# Reading an Interface: A Minibinder on a Type VI Secretion Protein

## The starting design and how it sits

The target is a type VI secretion protein from Betaproteobacteria, possibly one domain of it. Bacteria use type VI systems to inject toxins into neighbouring cells.

Target sequence: MQVLALCLAVGGCSMFKPSIKLSSVSFSVASQANDDTPIPIDLVVVDDEELLKKLLALPASQWFEQRAQLQRDFPQALYVWSKELVPGQRLDVADAPVKGRRGAVVLVYAGYSSPGMHRLRLDQQKNVILYLDSQDVRWVSGD

The binder is a minibinder of 88 residues.

Starting design: MKKEEKLLKEARKKYGDKIKGHLVVDGDDVLLFATYKKGGKRYTAIFNLSGVSEEEVEKNVDKIVEKAKEKVKKSRLIYIDVKELIAE

Folding the sequences together gives this model.
């Protein structure tokens, strides 16, 4: 028993990593947000520590510019779900399109025209409520 | 009593004590996000309180909460422009 448990701890750690908690995300967009222009939204599932460090250094504009190549370079470690939201829109994603990967991080990027990171980490909460104000995406609630 | 607290108190009378509120203030915008779980599902009501006084909310709290009750029957995410509702 102890020897078998030790071997599993050394060779196969994936079963000890927590599952992604994120289950649902709601979005509410301010009237005339982003200078009354649609806002691209990406939910990004990343399961690679070096890639995550790169993404955490990217402003949203650079993410949207580079995402196609990054998806080609990291097809096993990067999954992207994309939506476009308009000012005043409300969207309830009751079944978040994550792969249920253990240890993976989920980021949201909001494609505001203004400079900025426009990014939040979502994977540590089950039900997340986001507000897209005039110039940035904001965390409202999570449980 | 503050306007968001009055609304939460009345909403709890109709939907139960488990309603949670989060206030979002962004410049002149004041939004109350009220959340509630039923049957494993989450309901969210957004009350836009921008430009609405505490007195106006207190005078109209029953109307505001009844409107939320009506909308929640049809959607799990609802929005109420309180200033517009009071002017009806």
């Amino acid at each position: 028993m102890q020897v078998l448990a030790l071997c599993l701890a050394v060779g196969g750690c994936s079963m000890f990593k927590p599952s992604i908690k994120l289950s649902s995300v709601s979005f509410s967009v301010a009237s005339q947000a982003n200078d009354d222009t649609p806002i691209p939204i990406d939910l990004v599932v990343v399961d690679d520590e070096e890639l995550l460090k790169k993404l955490l250094a990217l402003p949203a504009s650079q993410w949207f510019e580079q995402r196609a190549q990054l998806q080609r370079d990291f097809p096993q470690a990067l999954y992207v779900w994309s939506k476009e939201l308009v000012p005043g829109q409300r969207l309830d994603v009751a079944d978040a399109p994550v792969k249920g990967r253990r240890g993976a991080v989920v980021l949201v990027y909001a494609g505001y025209s203004s400079p900025g990171m426009h990014r939040l980490r979502l994977d540590q909460q089950k039900n997340v409520i986001l507000y897209l104000d005039s110039q940035d995406v904001r965390w409202v609630s999570g449980d | 009593m503050k306007k968001e607290e009055k609304l939460l108190k009345e909403a709890r009378k109709k939907y139960g004590d488990k309603i949670k509120g989060h206030l979002v203030v962004d410049g002149d915008d004041v939004l109350l996000f009220a959340t509630y779980k039923k049957g494993g599902k989450r309901y969210t009501a957004i009350f836009n309180l921008s430009g609405v006084s505490e007195e106006e909310v207190e005078k109209n709290v029953d109307k505001i909460v009844e409107k939320a009750k009506e909308k929640v029957k049809k959607s799990r995410l609802i929005y109420i422009d309180v200033k517009e509702l009071i002017a009806e």

The structures and binding changes described here were computed by a model; none was measured.

The starting design laid its four strands against target strands, with its two helices contributing no steady contact. On the binder, Val24, Leu31 and Phe33 formed a greasy patch over the target's Tyr131, Ile129 and Val140. Around it, His22 met Val140 and Ser141, Lys37 and Arg42 paired with Asp143, and Asp26 lay close to the like-charged Asp133. On the fourth strand, Leu77 rested on Arg90 and Asp92, and Tyr79 on Arg90.

## The fourth strand at Arg90

The first mutant carried R76E + Y79R. In the parent sequence, Arg76 made only slight contact with the target's Asp92, while Tyr79 lay against Arg90. By the model, the mutant was much less likely to bind, and the parent sequence was kept. Glu76 found no steady partner. Arg79 gained a salt bridge with Asp92 and hydrogen bonds to Ser26, Ser28 and the backbone of Phe27, but the binder shifted, and His22 and Phe33 lost contacts. Arg79 also sat beside Arg90, and repulsion between these like charges may have contributed.

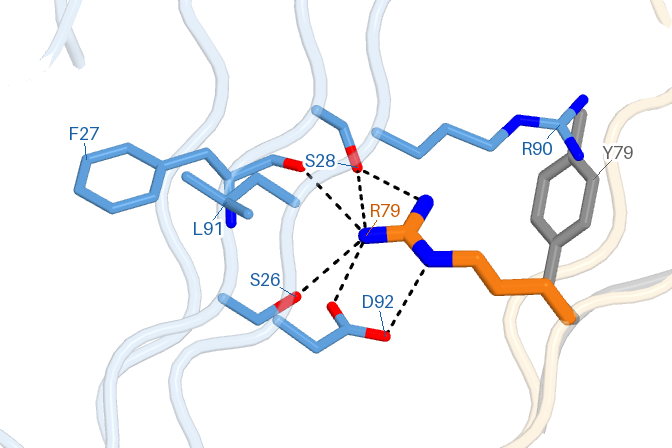
Y79R, with the old side chain in gray, the new one in orange and target residues Ser26, Phe27, Ser28, Arg90, Leu91 and Asp92 in blue. These views use one predicted model apiece and draw its polar contacts as dashes; some don't hold up in repeat predictions, and the text doesn't count them.

## The central strands at Tyr131, Val140 and Asp143

The next mutant combined V24A + L31P + K37R + R42K. Val24 touched Tyr131 and Val140, and Leu31 touched Tyr131. Lys37 and Arg42 both formed salt bridges with Asp143, and Arg42 also covered Asn127 and Ile129. The mutant was far inferior by the score, so the parent sequence stood. The model gave no reliable placement from which to read new contacts. Proline generally suits a strand poorly, which may have mattered, but the four substitutions cannot be separated.

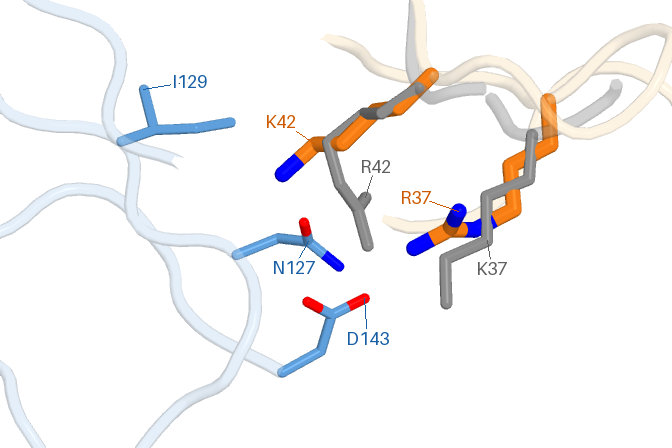
R42K and K37R laid onto the parent's pose, near target residues Asn127, Ile129 and Asp143.

F33T + I46T followed. Phe33 covered Ile129, Tyr131 and Val140; Ile46 only grazed Ser28 and Arg90. The pair was predicted to weaken binding greatly, and the parent sequence was retained. Its new contacts could not be read with confidence. Threonine is smaller and more polar than phenylalanine, so a loss of greasy contact at position 33 is a plausible cause.

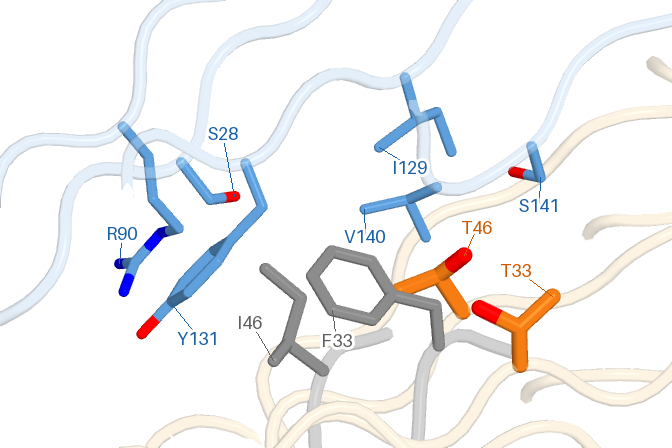
F33T and I46T, with target residues Ser28, Arg90, Ile129, Tyr131, Val140 and Ser141.

## Helices, strand ends and the greasy patch

K6E + S50T + V61P + Y79F reached well beyond the interface. Lys6, Ser50 and Val61 had no steady target contact, and only Tyr79 touched the target, at Arg90. By the model, this mutant was much less likely to bind, and the parent sequence remained. No trustworthy pose emerged. Proline tends to disrupt a helix, so V61P may have harmed the fold rather than the interface.

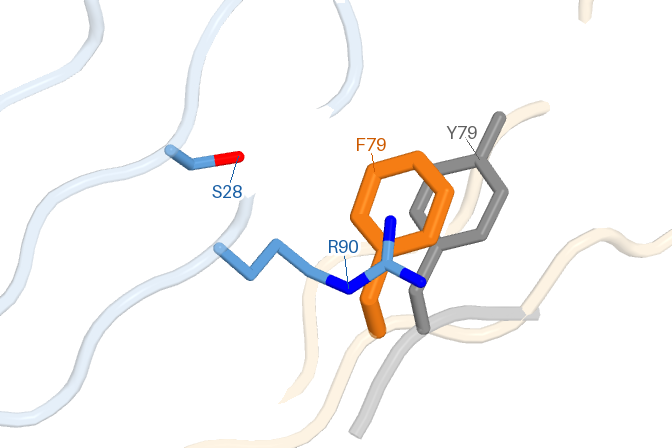
Y79F beside target residues Ser28 and Arg90.

V24Y + V25E + R42H + Y79H touched three strands. Val24 lay on Tyr131 and Val140, the backbone of Val25 hydrogen-bonded to Arg138, Arg42 paired with Asp143, and Tyr79 met Arg90. The result was far inferior by the score, leaving the parent sequence in place. The new contacts were uncertain. Tyrosine is much bulkier than valine and may have fitted badly at position 24, though the other three changes confound this reading.

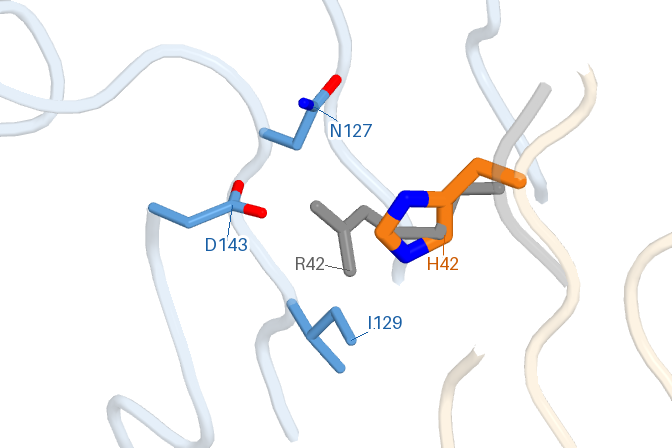
R42H laid onto the parent's pose, near target residues Asn127, Ile129 and Asp143.

Another mutant joined H22L + V24Q + F33M + I46H. His22 packed against Val140 and Ser141 and hydrogen-bonded to Ser141. Val24 and Phe33 supplied the greasy patch, and Ile46 sat at its margin. Binding was predicted to weaken greatly, and the parent sequence was carried on. Again, the modelled placement was too uncertain to interpret. Polar glutamine was probably a poor substitute for valine against Val140.

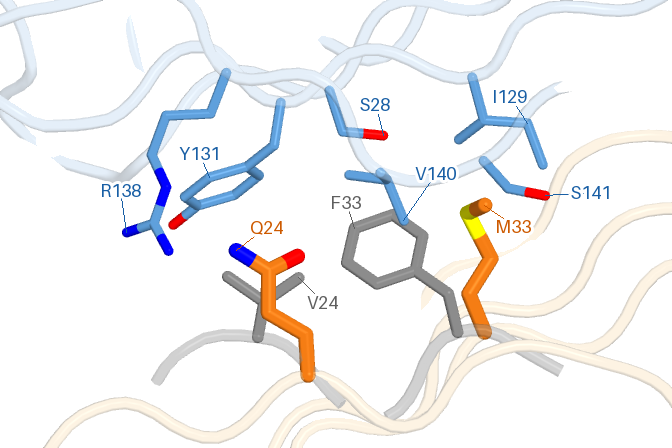
F33M and V24Q laid onto the parent's pose, near target residues Ser28, Ile129, Tyr131, Arg138, Val140 and Ser141.

## The Ser31 loop and Arg90

D29E + Y79E came next. Asp29 had no steady target contact; Tyr79 lay on Arg90. The mutant was superior by the score and became the new parent sequence. Glu29 now touched Ala30 and hydrogen-bonded to Tyr131 and the backbone of Ser31, while Glu79 formed a salt bridge with Arg90. Longer reach at 29 and opposite charge at 79 both suit these partners, but the two effects were not separated.

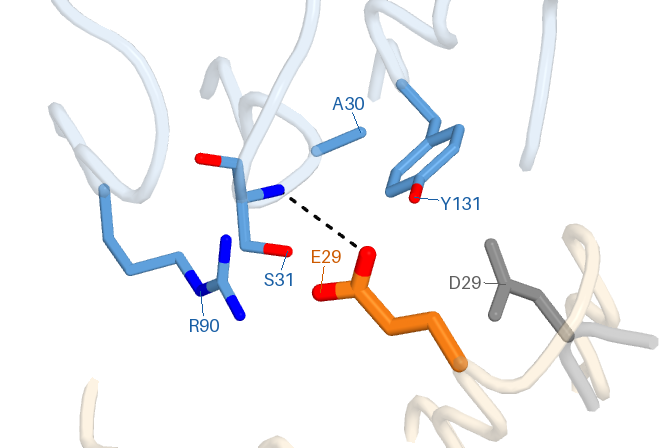
D29E, with target residues Ala30, Ser31, Arg90 and Tyr131.

H22E + E29D + L31I + E79Y altered four contacting positions. His22 met Val140 and Ser141, Glu29 the Ser31 loop and Tyr131, Leu31 the ring of Tyr131, and Glu79 paired with Arg90. By the model, the mutant was much less likely to bind, so the parent sequence held. No dependable contacts could be assigned. Losing the charge pair with Arg90 is one likely contributor.

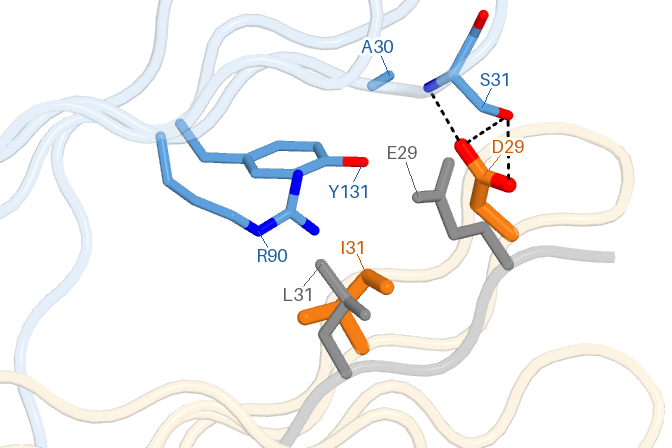
E29D and L31I, near target residues Ala30, Ser31, Arg90 and Tyr131.

E29D + L31E made a smaller set. Glu29 held Ala30, Ser31 and Tyr131, and Leu31 lay on Tyr131. This pair was predicted to weaken binding greatly, and the parent sequence stayed. Asp29 kept only a hydrogen bond to Ser31. Glu31 gained a salt bridge with Arg90, yet that did not rescue the design, perhaps because a charge had replaced a greasy contact on Tyr131.

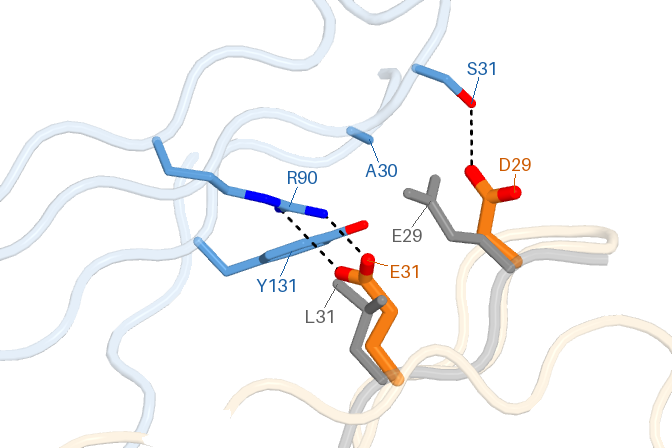
E29D and L31E, near target residues Ala30, Ser31, Arg90 and Tyr131.

## The edge at Asn127, Arg138 and Asp143

V25T + R42Q paired neighbouring strands. Val25 made only passing contact with Arg138. Arg42 was busier: it covered Asn127 and Ile129, hydrogen-bonded to the backbones of Asn127 and Val128, and paired with Asp143. The mutant was more likely to bind, by the model, and became the parent sequence. The backbone of Thr25 hydrogen-bonded to Arg138, whereas Gln42 retained only Asn127. Elsewhere, Asp26 gained hydrogen bonds to Ser134, which may have offset the contacts lost at 42, though the contacts alone do not settle the matter.

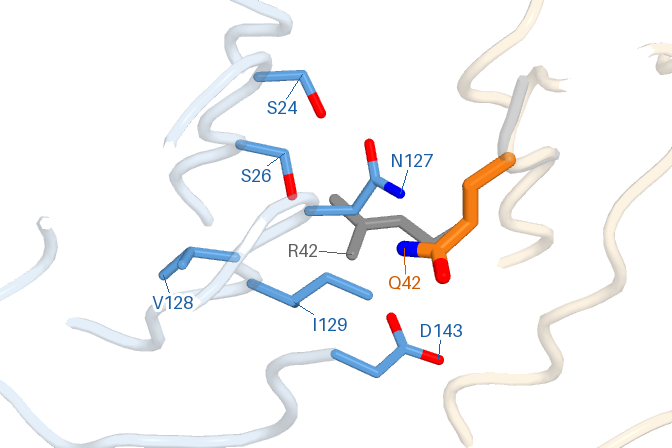
R42Q, with target residues Ser24, Ser26, Asn127, Val128, Ile129 and Asp143.

K37R + E79Q altered two salt bridges, Lys37 with Asp143 and Glu79 with Arg90. The mutant was far inferior by the score, and the parent sequence was retained. Arg37 preserved its salt bridge but came close to the like-charged Lys126. Gln79 still touched Arg90 but, being neutral, could not form the charge pair, a likely part of the loss.

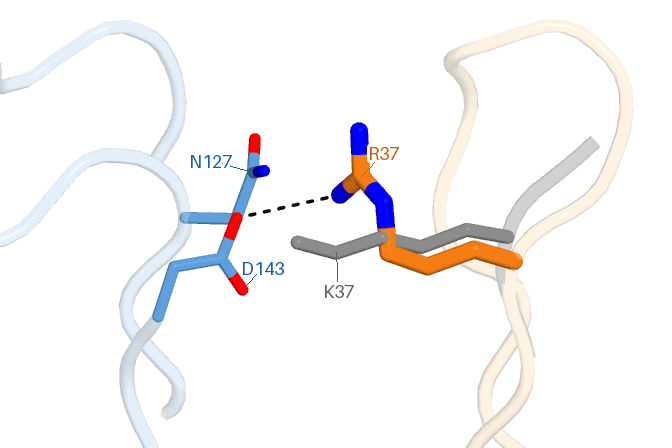
K37R, with target residues Asn127 and Asp143.

## The Ser134 loop and the Arg90 strand

D26R + L77K was the next mutant. Asp26 touched Tyr131, Asp133 and Ser134, with hydrogen bonds to Ser134, while Leu77 lay on Arg90 and Asp92. Binding was predicted to weaken greatly, so the parent sequence continued. The pose was not reliable enough to show new contacts. Lysine at 77 would have put a positive charge where a greasy side chain had met Arg90, a possible source of trouble.

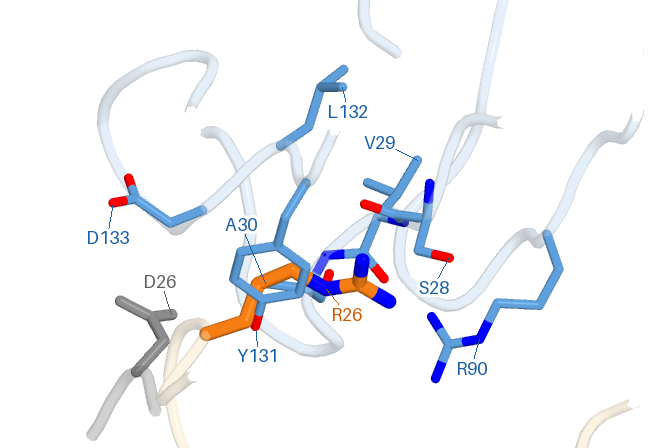
D26R laid onto the parent's pose, near target residues Ser28, Val29, Ala30, Arg90, Tyr131, Leu132 and Asp133.

H22K + T35I + A68G + L77F followed. His22 packed on Val140 and Ser141, Thr35 just reached Ile129, Ala68 had no steady contact, and Leu77 covered Arg90 and Asp92. This mutant was superior by the score and became the parent sequence. Lys22 kept Val140, Ile35 packed on Ile129, and Gly68 still touched nothing steadily. Phe77 spread over Ser26, Phe27, Arg90, Leu91, Asp92 and Ile129. Its larger, aromatic surface is a likely contributor, though not an isolated one.

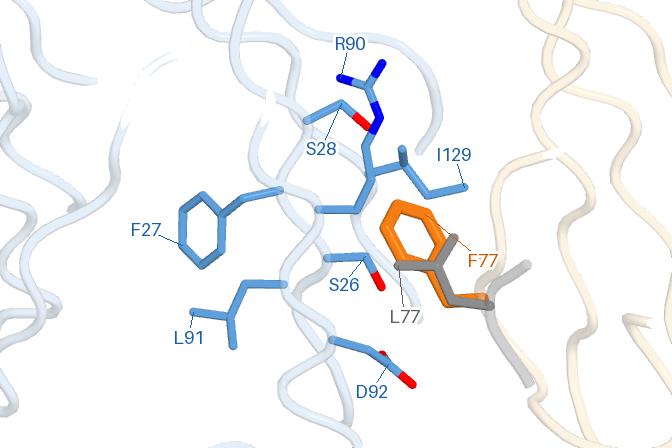
L77F, with target residues Ser26, Phe27, Ser28, Arg90, Leu91, Asp92 and Ile129.

## The charged rim

K20L + R76L + E79K + L31E changed three charged positions and one greasy one. Lys20 paired with Asp143, Arg76 with Asp92 and Glu79 with Arg90; Leu31 lay on Tyr131. By the model, the mutant was much less likely to bind, and the parent sequence remained. No confident contacts replaced the old ones. Removing or reversing three charge pairs probably cost a good deal.

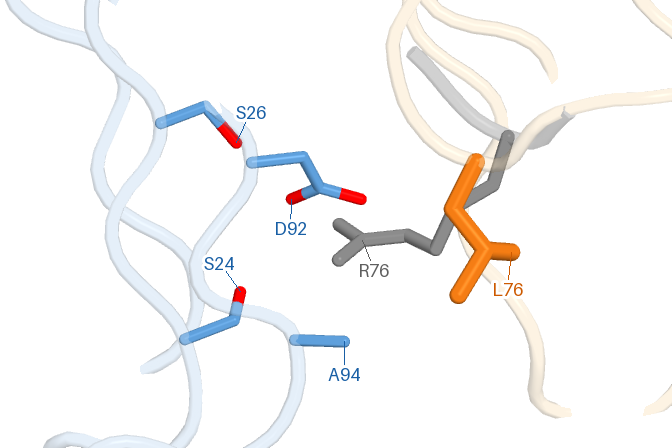
R76L laid onto the parent's pose, near target residues Ser24, Ser26, Asp92 and Ala94.

K22L + E29R + L31I + R76K also spanned the rim. Lys22 packed on Val140, Glu29 hydrogen-bonded to Ser31 and Tyr131, Leu31 touched Tyr131, and Arg76 paired with Asp92. The mutant was far inferior by the score, and the parent sequence was kept. The new arrangement could not be resolved. Loss of Glu29's polar contacts may have contributed, since arginine differs in both size and charge.

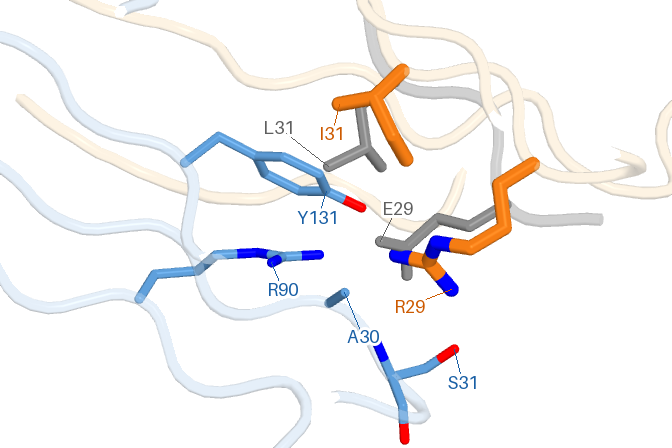
E29R and L31I laid onto the parent's pose, near target residues Ala30, Ser31, Arg90 and Tyr131.

## The greasy patch and the Ser31 loop

V24A + F33Q returned to the centre. Val24 lay on Tyr131 and Val140, and Phe33 on Ser28, Ile129 and Val140. The pair was predicted to weaken binding greatly, leaving the parent sequence unchanged. Its contacts remained unclear. Both substitutions reduced the greasy surface, a probable cause.

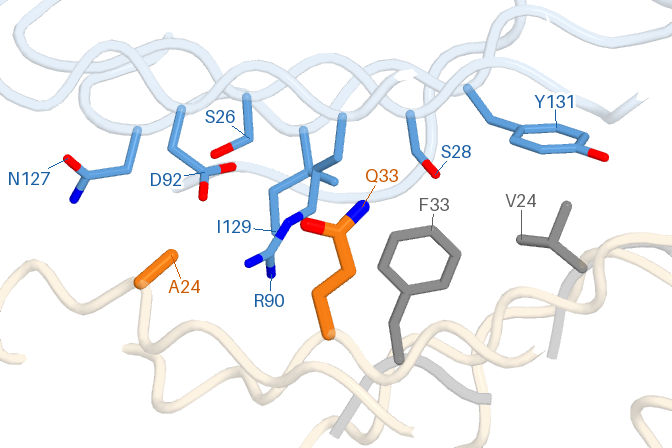
F33Q and V24A, near target residues Ser26, Ser28, Arg90, Asp92, Asn127, Ile129 and Tyr131.

E29D + E79F revisited the loop and Arg90. Glu29 held Ala30, Ser31 and Tyr131; Glu79 packed on and paired with Arg90. By the model, the mutant was much less likely to bind, and the parent sequence stood. Asp29 had no steady contact, and Phe79 touched Arg90 without a salt bridge. The shorter acid at 29 probably could not maintain the same contacts.

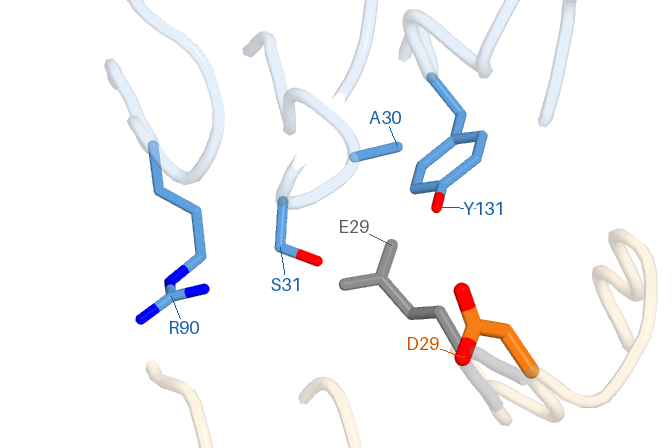
E29D, with target residues Ala30, Ser31, Arg90 and Tyr131.

## The finished design

The best design was therefore the mutant that introduced Phe77, built on the two earlier gains. It was far superior to the starting design by the score, with a confidently modelled interface.

Final design: MKKEEKLLKEARKKYGDKIKGKLVTDGDEVLLFAIYKKGGKQYTAIFNLSGVSEEEVEKNVDKIVEKGKEKVKKSRFIEIDVKELIAE

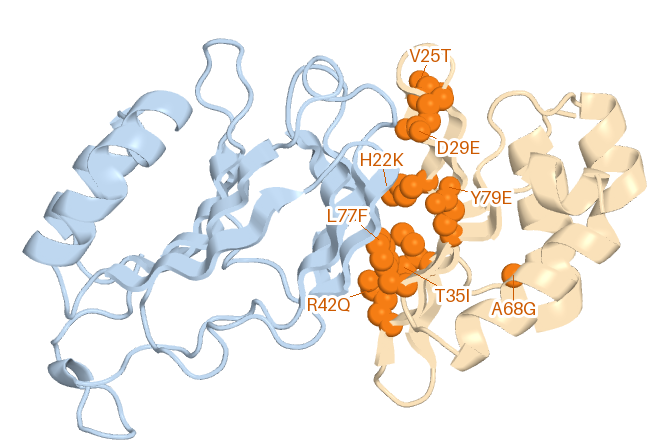
The whole final complex, with the target pale blue, the binder pale orange and the side chains that differ from the start shown as orange spheres.

## What this target wants from a binder

The predictions favor a greasy centre: valine at 24, leucine at 31 and phenylalanine at 33, facing Tyr131, Ile129 and Val140. Every replacement tried there fared far worse, although always in company. Isoleucine at 31 is the least understood, because it is greasy too. Phenylalanine at 77 and isoleucine at 35 appear to extend this surface, but they arrived together.

Around the centre, the predictions favor charges matched to the target: glutamate at 79 for Arg90, arginine at 76 for Asp92, and lysine at 20 and 37 for Asp143. Glutamate at 29 suits the Ser31 loop and Tyr131; each mutant that shortened it to aspartate fared far worse, always alongside another change. Aspartate at 26 is worth keeping for Ser134, despite its closeness to Asp133.

Position 42 urges caution: glutamine there accompanied a gain despite losing a salt bridge, so more contacts need not mean a better prediction. The predictions advise against positive charge at 79 beside Arg90, polar or undersized side chains in the greasy centre, and, more tentatively, proline within strands or helices.